Researcher: The target is the DUF7508 domain-containing protein from Halobacteria.

Target sequence: MPLSKPWRDLDRKTVSSAPDKPGVYELGDGSGTVISVDHGILRDELKTALAYGDAARVRWTATHTREQAREVAAEHRERLE

Starting minibinder: MSREELLRLLRKVAESAGDPEEFIAAGKRLLSFVVENQAEIKAAIKSERDRERFSEFIHSLDDIVDELEQNQ

The predicted pose of the binder on its target:
């Protein structure tokens, strides 16, 4: 299931507002289609996505642990495939 | 889209400010409504400035709900 959260534009403002916490994030194209799901330290991951990716949109949810984020992301990723 | 439902959800968020569990629940309901009705809400807000203010409010709410859930 995709995250039930509003999309945000993937830009420097959004990256600076991302928490320095583990979490699950989804990247989307300009039409709002999810193009990838992954996990990690959210601020670091969004910095990488902004610098090296083509995504137009991002949304996320923080988790208590990196392991939780990994499990949730793996589940969501399977539903995309 | 029901404008009345949007106003009701906003009121519930405002009324729950003193109770984190209620705030999380009300916030999630409002966020879900926004996700499901985003195009219609955007169209109903005529001013670009007001659309930006609404977006900032929604993103702040999303952040706060996330933070509160982590503390539960």
């Amino acid at each position: 299931m995709p995250l039930s959260k509003p999309w945000r534009d993937l830009d420097r403002k959004t990256v600076s507002s991302a928490p320095d916490k583990p979490g699950v994030y989804e990247l989307g194209d300009g039409s709002g289609t999810v193009i990838s799901v992954d996990h990690g330290i959210l601020r670091d991951e969004l910095k990488t996505a902004l610098a090296y990716g083509d995504a137009a949109r991002v949304r996320w949810t923080a988790t208590h642990t990196r392991e939780q984020a990994r499990e949730v992301a793996a589940e969501h990723r399977e539903r995309l495939e | 889209m029901s404008r009345e439902e949007l106003l009701r959800l906003l009121r519930k968020v405002a009324e729950s400010a003193g109770d984190p569990e209620e705030f999380i629940a009300a916030g999630k309901r409002l966020l879900s409504f926004v996700v499901e009705n985003q195009a219609e809400i955007k169209a109903a807000i005529k001013s670009e400035r007001d659309r930006e203010r609404f977006s900032e409010f929604i993103h702040s709410l999303d952040d706060i709900v996330d933070e509160l859930e982590q503390n539960q």

Modeller: The structures and binding outcomes we discuss are all computed predictions, not measurements.

Researcher: The first step is F33Y, on the binder's helix 2, where Phe33 has no lasting contact with the target. What happens?

Modeller: The predicted effect is neutral, so the starting design remains the current lead. Tyr33 also fails to engage the target, which probably leaves its hydroxyl with nothing to contribute.

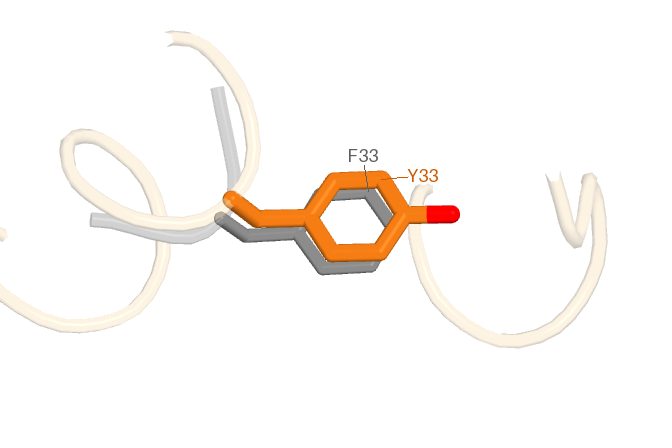
F33Y, with the old side chain gray and the new one orange; target residues are blue in close-ups, but none is near enough to draw here. The close-ups each come from a single predicted structure, whose polar contacts are dashed; the discussion ignores those that don't recur across predictions.

Researcher: Binder Val35, also on helix 2, rests against the target's Lys5 and Pro6. What about V35L?

Modeller: It is far inferior by the score and is dropped. The binder can no longer be placed reliably on the target. Leucine may be too long to fit against this loop.

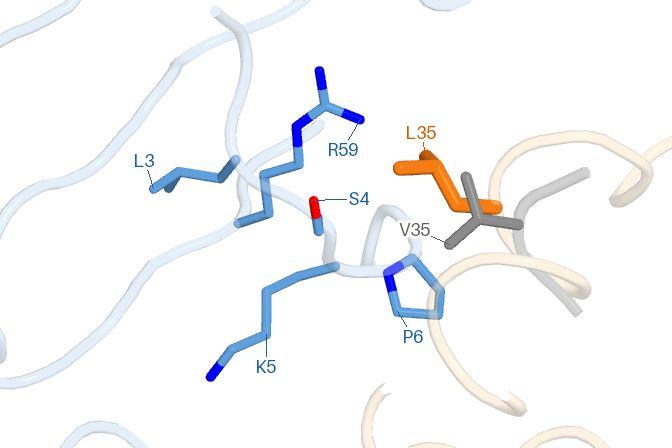
V35L beside target Leu3, Ser4, Lys5, Pro6 and Arg59.

Researcher: And V35A, changing the same valine next to target Lys5 and Pro6?

Modeller: The predicted effect is strongly positive, and this becomes the current lead. Ala35 still touches both residues, while binder Gln38 now meets target Pro6 and hydrogen-bonds to the backbone of target Trp7. The smaller side chain probably lets helix 2 settle closer to the loop.

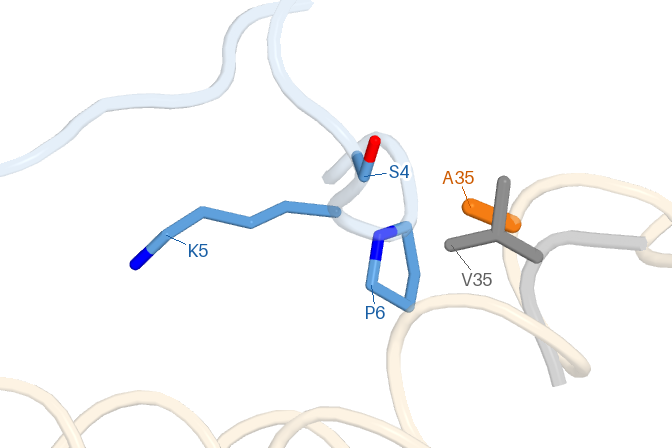
V35A with target Ser4, Lys5 and Pro6.

Researcher: Leu31, a turn earlier on that binder helix, lies against target Pro6. How does L31W fare?

Modeller: Its predicted effect is strongly negative, so Leu31 stays. No dependable arrangement of the complex emerges. The bulky indole ring plausibly crowds the loop that leucine fits against.

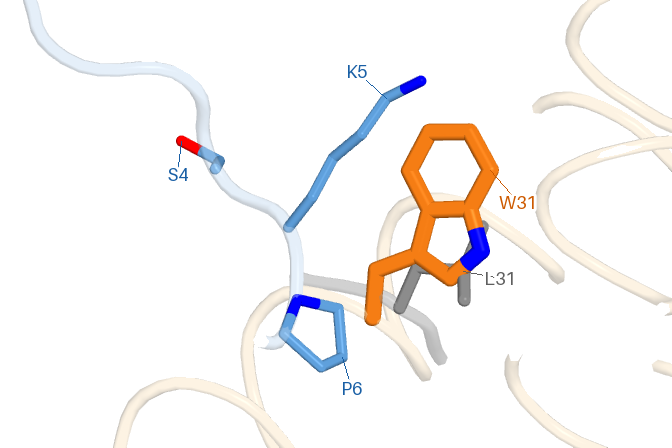
L31W near target Ser4, Lys5 and Pro6.

Researcher: On the binder's helix 3, Asp66 forms a salt bridge with target Lys5 and a hydrogen bond to the backbone of target Ala62. What does D66L do?

Modeller: By the score, it is far inferior to the current lead. Leu66 lies against target Thr61 and Ala62, on a strand. Binder Glu67 gains a salt bridge to target Lys21, while binder Gln70 loses its packing against target Thr63. Leucine's side chain can neither pair with a charge nor accept a hydrogen bond, and nonpolar contact seems a poor substitute here.

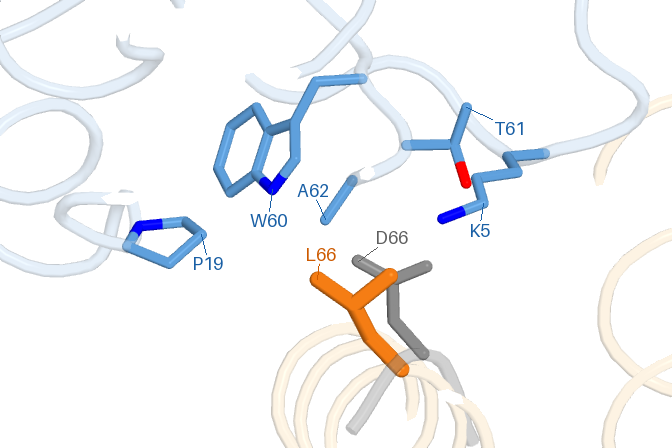
D66L among target Lys5, Pro19, Trp60, Thr61 and Ala62.

Researcher: Next is Q38G/D63T. Binder Gln38 touches target Pro6 and Trp7 and bonds to the latter's backbone; binder Asp63, on helix 3, forms a salt bridge with target Arg8. What is the result?

Modeller: The pair has a large negative predicted effect and is set aside. The binder sits differently, with Gly38 making no consistent contact and its Thr63 meeting the target's His39 and Thr63. Losing either polar anchor could explain the shift, and this step cannot separate them.

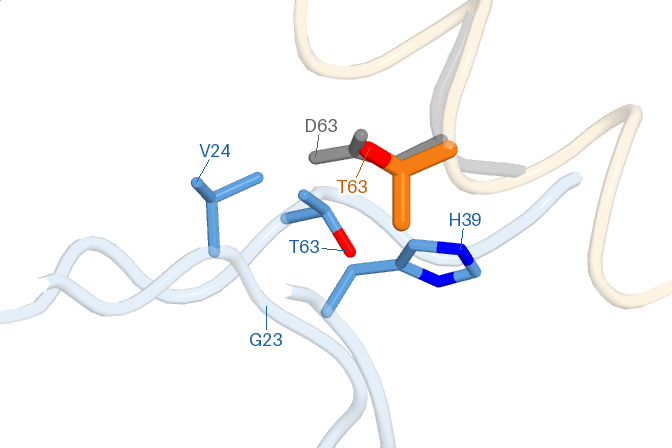
D63T, with the old binder laid onto the new pose, near target Gly23, Val24, His39 and Thr63.

Researcher: What about A35Q/Q70D? Binder Ala35 touches target Lys5 and Pro6. Binder Gln70, near the end of helix 3, hydrogen-bonds to target Lys21 and lies against target Ala62 and Thr63, bonding to their backbone. Its own backbone bonds to target His64.

Modeller: This variant is far inferior by the score, and neither mutation is kept. Gln35 touches target Ser4, Lys5 and Pro6. Asp70 forms a salt bridge with target Lys21 and keeps the His64 bond, but loses Ala62 and Thr63. Crowding at position 35, shorter reach at 70, or both may be responsible.

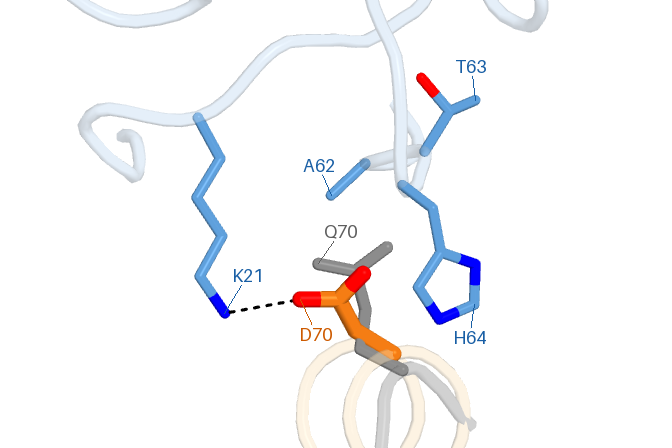
Q70D with target Lys21, Ala62, Thr63 and His64.

Researcher: A35V/D66I changes the binder's alanine beside target Lys5 and Pro6, and its aspartate linking target Lys5 and Ala62. How does that compare?

Modeller: The predicted effect is strongly negative, and the current lead stands. The binder's placement is too uncertain to read contacts from. Valine has already scored below alanine at 35, and isoleucine, like leucine, removes the carboxylate at 66, so both may contribute.

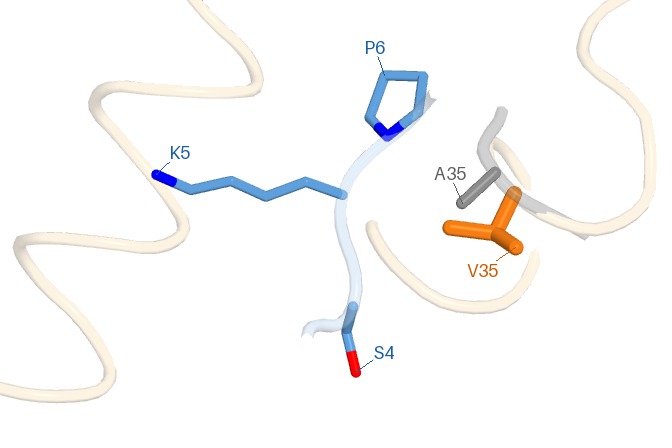
A35V beside target Ser4, Lys5 and Pro6.

Researcher: What does L31I do to the binder, given that Leu31 rests on target Pro6?

Modeller: It is inferior by the score, so leucine is retained. Ile31 touches target Lys5 instead, and binder Ile58 also loses contact with Pro6. Branching nearer the backbone probably disturbs the fit around the proline, even though the side chain's size is unchanged.

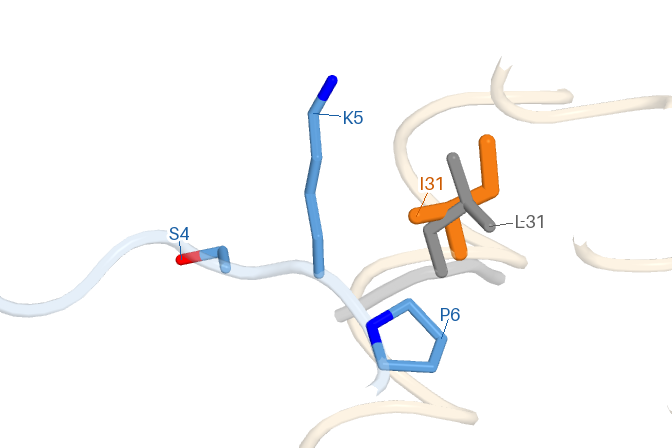
L31I with target Ser4, Lys5 and Pro6.

Researcher: Binder Asp63 pairs with target Arg8. What follows from D63K?

Modeller: A large negative predicted effect, and Asp63 stays. The binder adopts another position, its Lys63 lying against target His39 and Thr63. Lysine would be expected to repel Arg8, but the variant with neutral threonine here also moves, so the missing salt bridge may be the common cause.

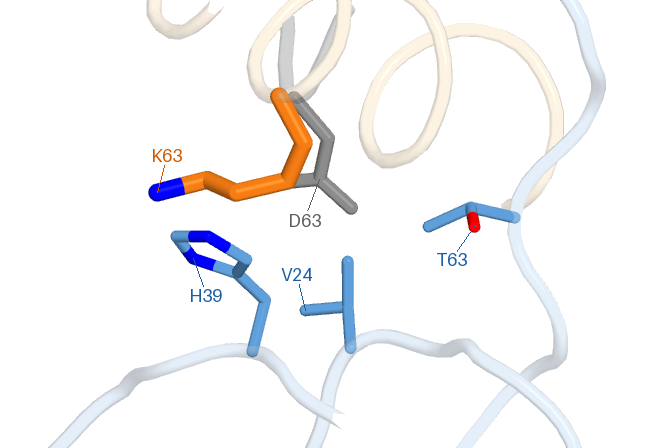
D63K, with the old binder laid onto the new pose, near target Val24, His39 and Thr63.

Researcher: H59F/Q70L changes two residues on the binder's helix 3. His59 leans on target Arg8, and Gln70 has its hydrogen bonds to target Lys21, Ala62, Thr63 and His64. How does it turn out?

Modeller: It is superior by the score and becomes the current lead, with both mutations joining V35A. Phe59 contacts target Trp7 as well as Arg8. Leu70 fits against target Lys21, Ala62, Thr63 and His64, keeping its backbone bond to His64. Broader nonpolar packing probably outweighs the lost hydrogen bonds, though neither mutation can be credited alone.

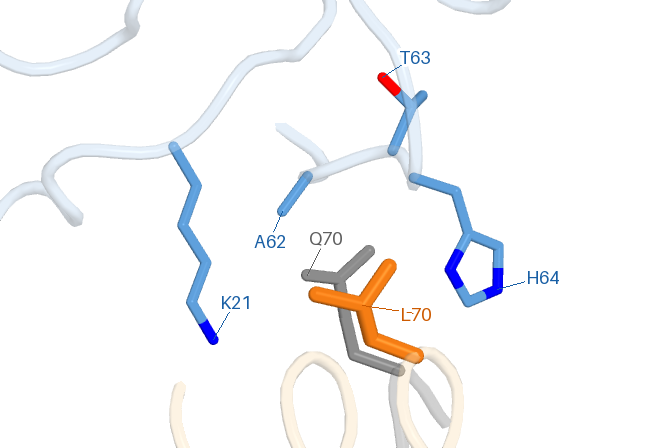
Q70L among target Lys21, Ala62, Thr63 and His64.

Researcher: In E21S/D62S, binder Glu21 on helix 2 has no regular target partner, while binder Asp62 on helix 3 forms salt bridges with target Lys5 and Arg8. What is the outcome?

Modeller: The variant is about level by the score, and the current lead is unchanged. Ser21 stays out of the interface, and Ser62 hydrogen-bonds to target Lys5. Binder Leu31 gains contact with that lysine, while binder Leu70 loses its backbone bond to target His64. The binder's Asp63 and Asp66 may supply enough negative charge without Asp62.

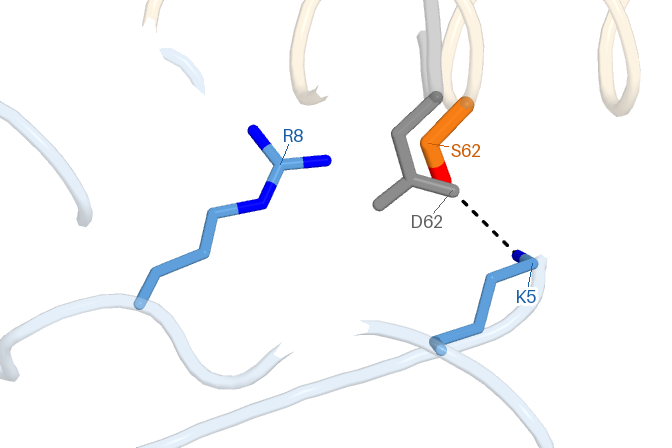
D62S with target Lys5 and Arg8.

Researcher: And L31P/A35E? Both original binder residues touch target Pro6, and Ala35 also touches target Lys5.

Modeller: The predicted effect is strongly negative, so the pair is discarded. Pro31 still meets target Pro6, but Glu35 only grazes Pro6 and Trp7. Binder Val34 and Gln38 lose Pro6, and Gln38 loses its Trp7 bond. On helix 3, binder Phe59 and Asp62 pick up Pro6, and binder Glu56 pairs with target Lys13. Proline may distort helix 2, and glutamate may be too large; their shares are unresolved.

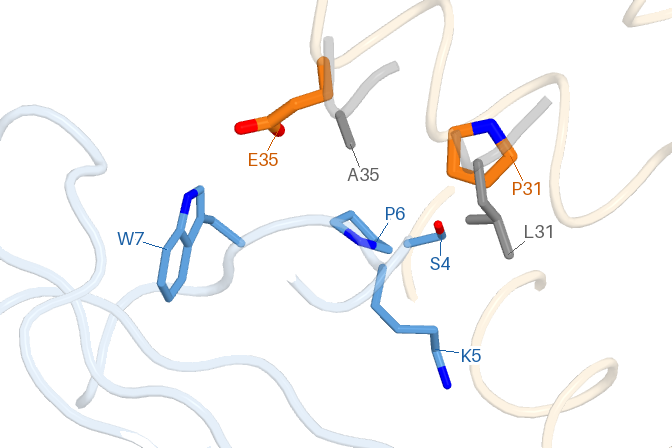
L31P/A35E near target Ser4, Lys5, Pro6 and Trp7.

Researcher: Binder Leu70 sits against target Lys21, Ala62, Thr63 and His64. What does L70F bring?

Modeller: Essentially no change by the score, so Leu70 stays. Phe70 touches the same residues and keeps the backbone bond to target His64. This patch appears to accommodate either an aliphatic or an aromatic hydrophobic group.

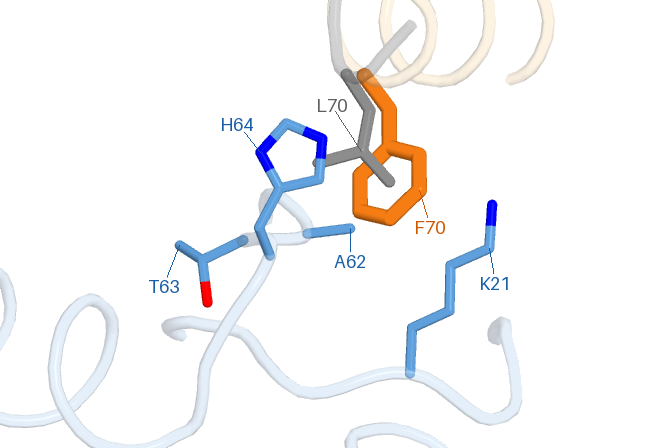
L70F beside target Lys21, Ala62, Thr63 and His64.

Researcher: How about A35G, where the binder's alanine meets target Lys5 and Pro6?

Modeller: The predicted effect is neutral, and the current lead keeps Ala35. Gly35 only brushes those residues. Binder Ser32 gains a hydrogen bond to target Ser4, while binder Asp66 loses its salt bridge to target Lys5 and a hydrogen bond to target Thr61. These changes may offset one another, and being small seems to matter more at 35 than having a methyl group.

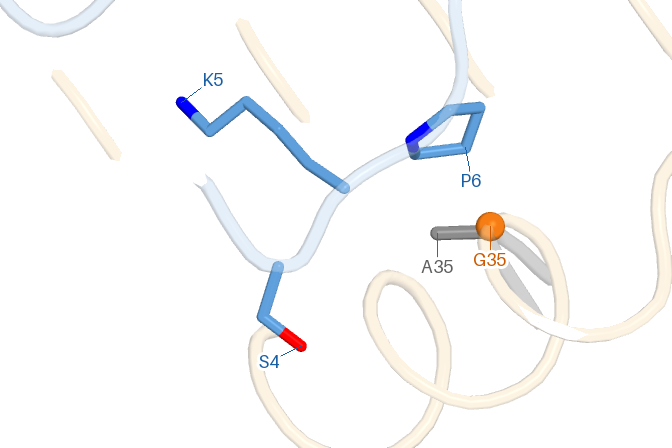
A35G with target Ser4, Lys5 and Pro6.

Researcher: F59Q/L70H replaces binder Phe59, against target Trp7 and Arg8, and binder Leu70, against target Lys21 and Ala62 through His64. How does it compare?

Modeller: It is far inferior by the score and is not kept. No trustworthy placement is predicted, so contacts cannot explain the result. More polar side chains may give up useful packing at either site.

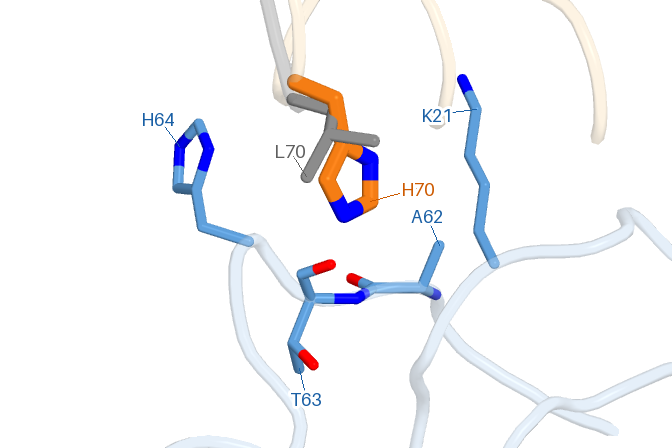
L70H, with the variant laid onto the earlier design's pose, near target Lys21, Ala62, Thr63 and His64.

Researcher: Which design is best overall?

Modeller: The one carrying V35A/H59F/Q70L. It is far superior to the start by the score, and its interface is predicted with confidence.

Final sequence: MSREELLRLLRKVAESAGDPEEFIAAGKRLLSFVAENQAEIKAAIKSERDRERFSEFIFSLDDIVDELELNQ

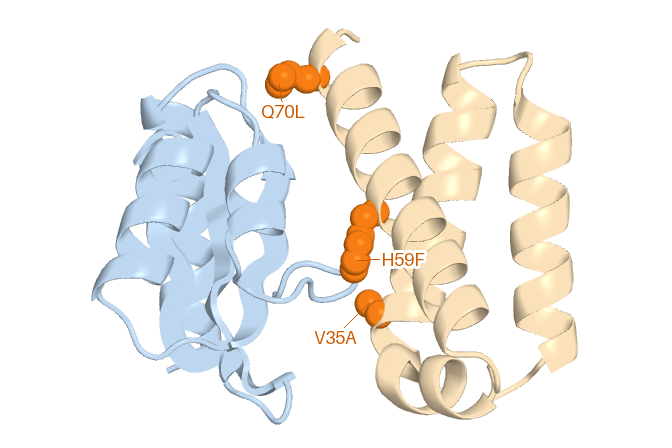
The whole final complex, with the target pale blue, the binder pale orange and the side chains changed by V35A/H59F/Q70L as orange spheres.

Researcher: What does this target want from a binder?

Modeller: The predictions favor a close fit around target Pro6, supplied by binder Leu31, Val34, Ala35, Gln38 and Ile58, with Gln38 also bonding to the backbone of target Trp7. Binder position 35 does best with alanine or glycine, and 31 with leucine.

They also favor acidic side chains facing target Lys5 and Arg8, especially binder Asp63 and Asp66, the latter also bonding to the target strand at Thr61 and Ala62. Binder position 62 tolerates serine. Hydrophobic groups are favored together on either side: phenylalanine at 59 against target Trp7 and Arg8, and leucine or phenylalanine at 70 against target Lys21 and Ala62 through His64.

In the binder, the predictions argue against anything larger than alanine at 35, tryptophan or isoleucine at 31, a positive charge at 63, a hydrophobic replacement at 66, and glutamine at 59 combined with histidine at 70.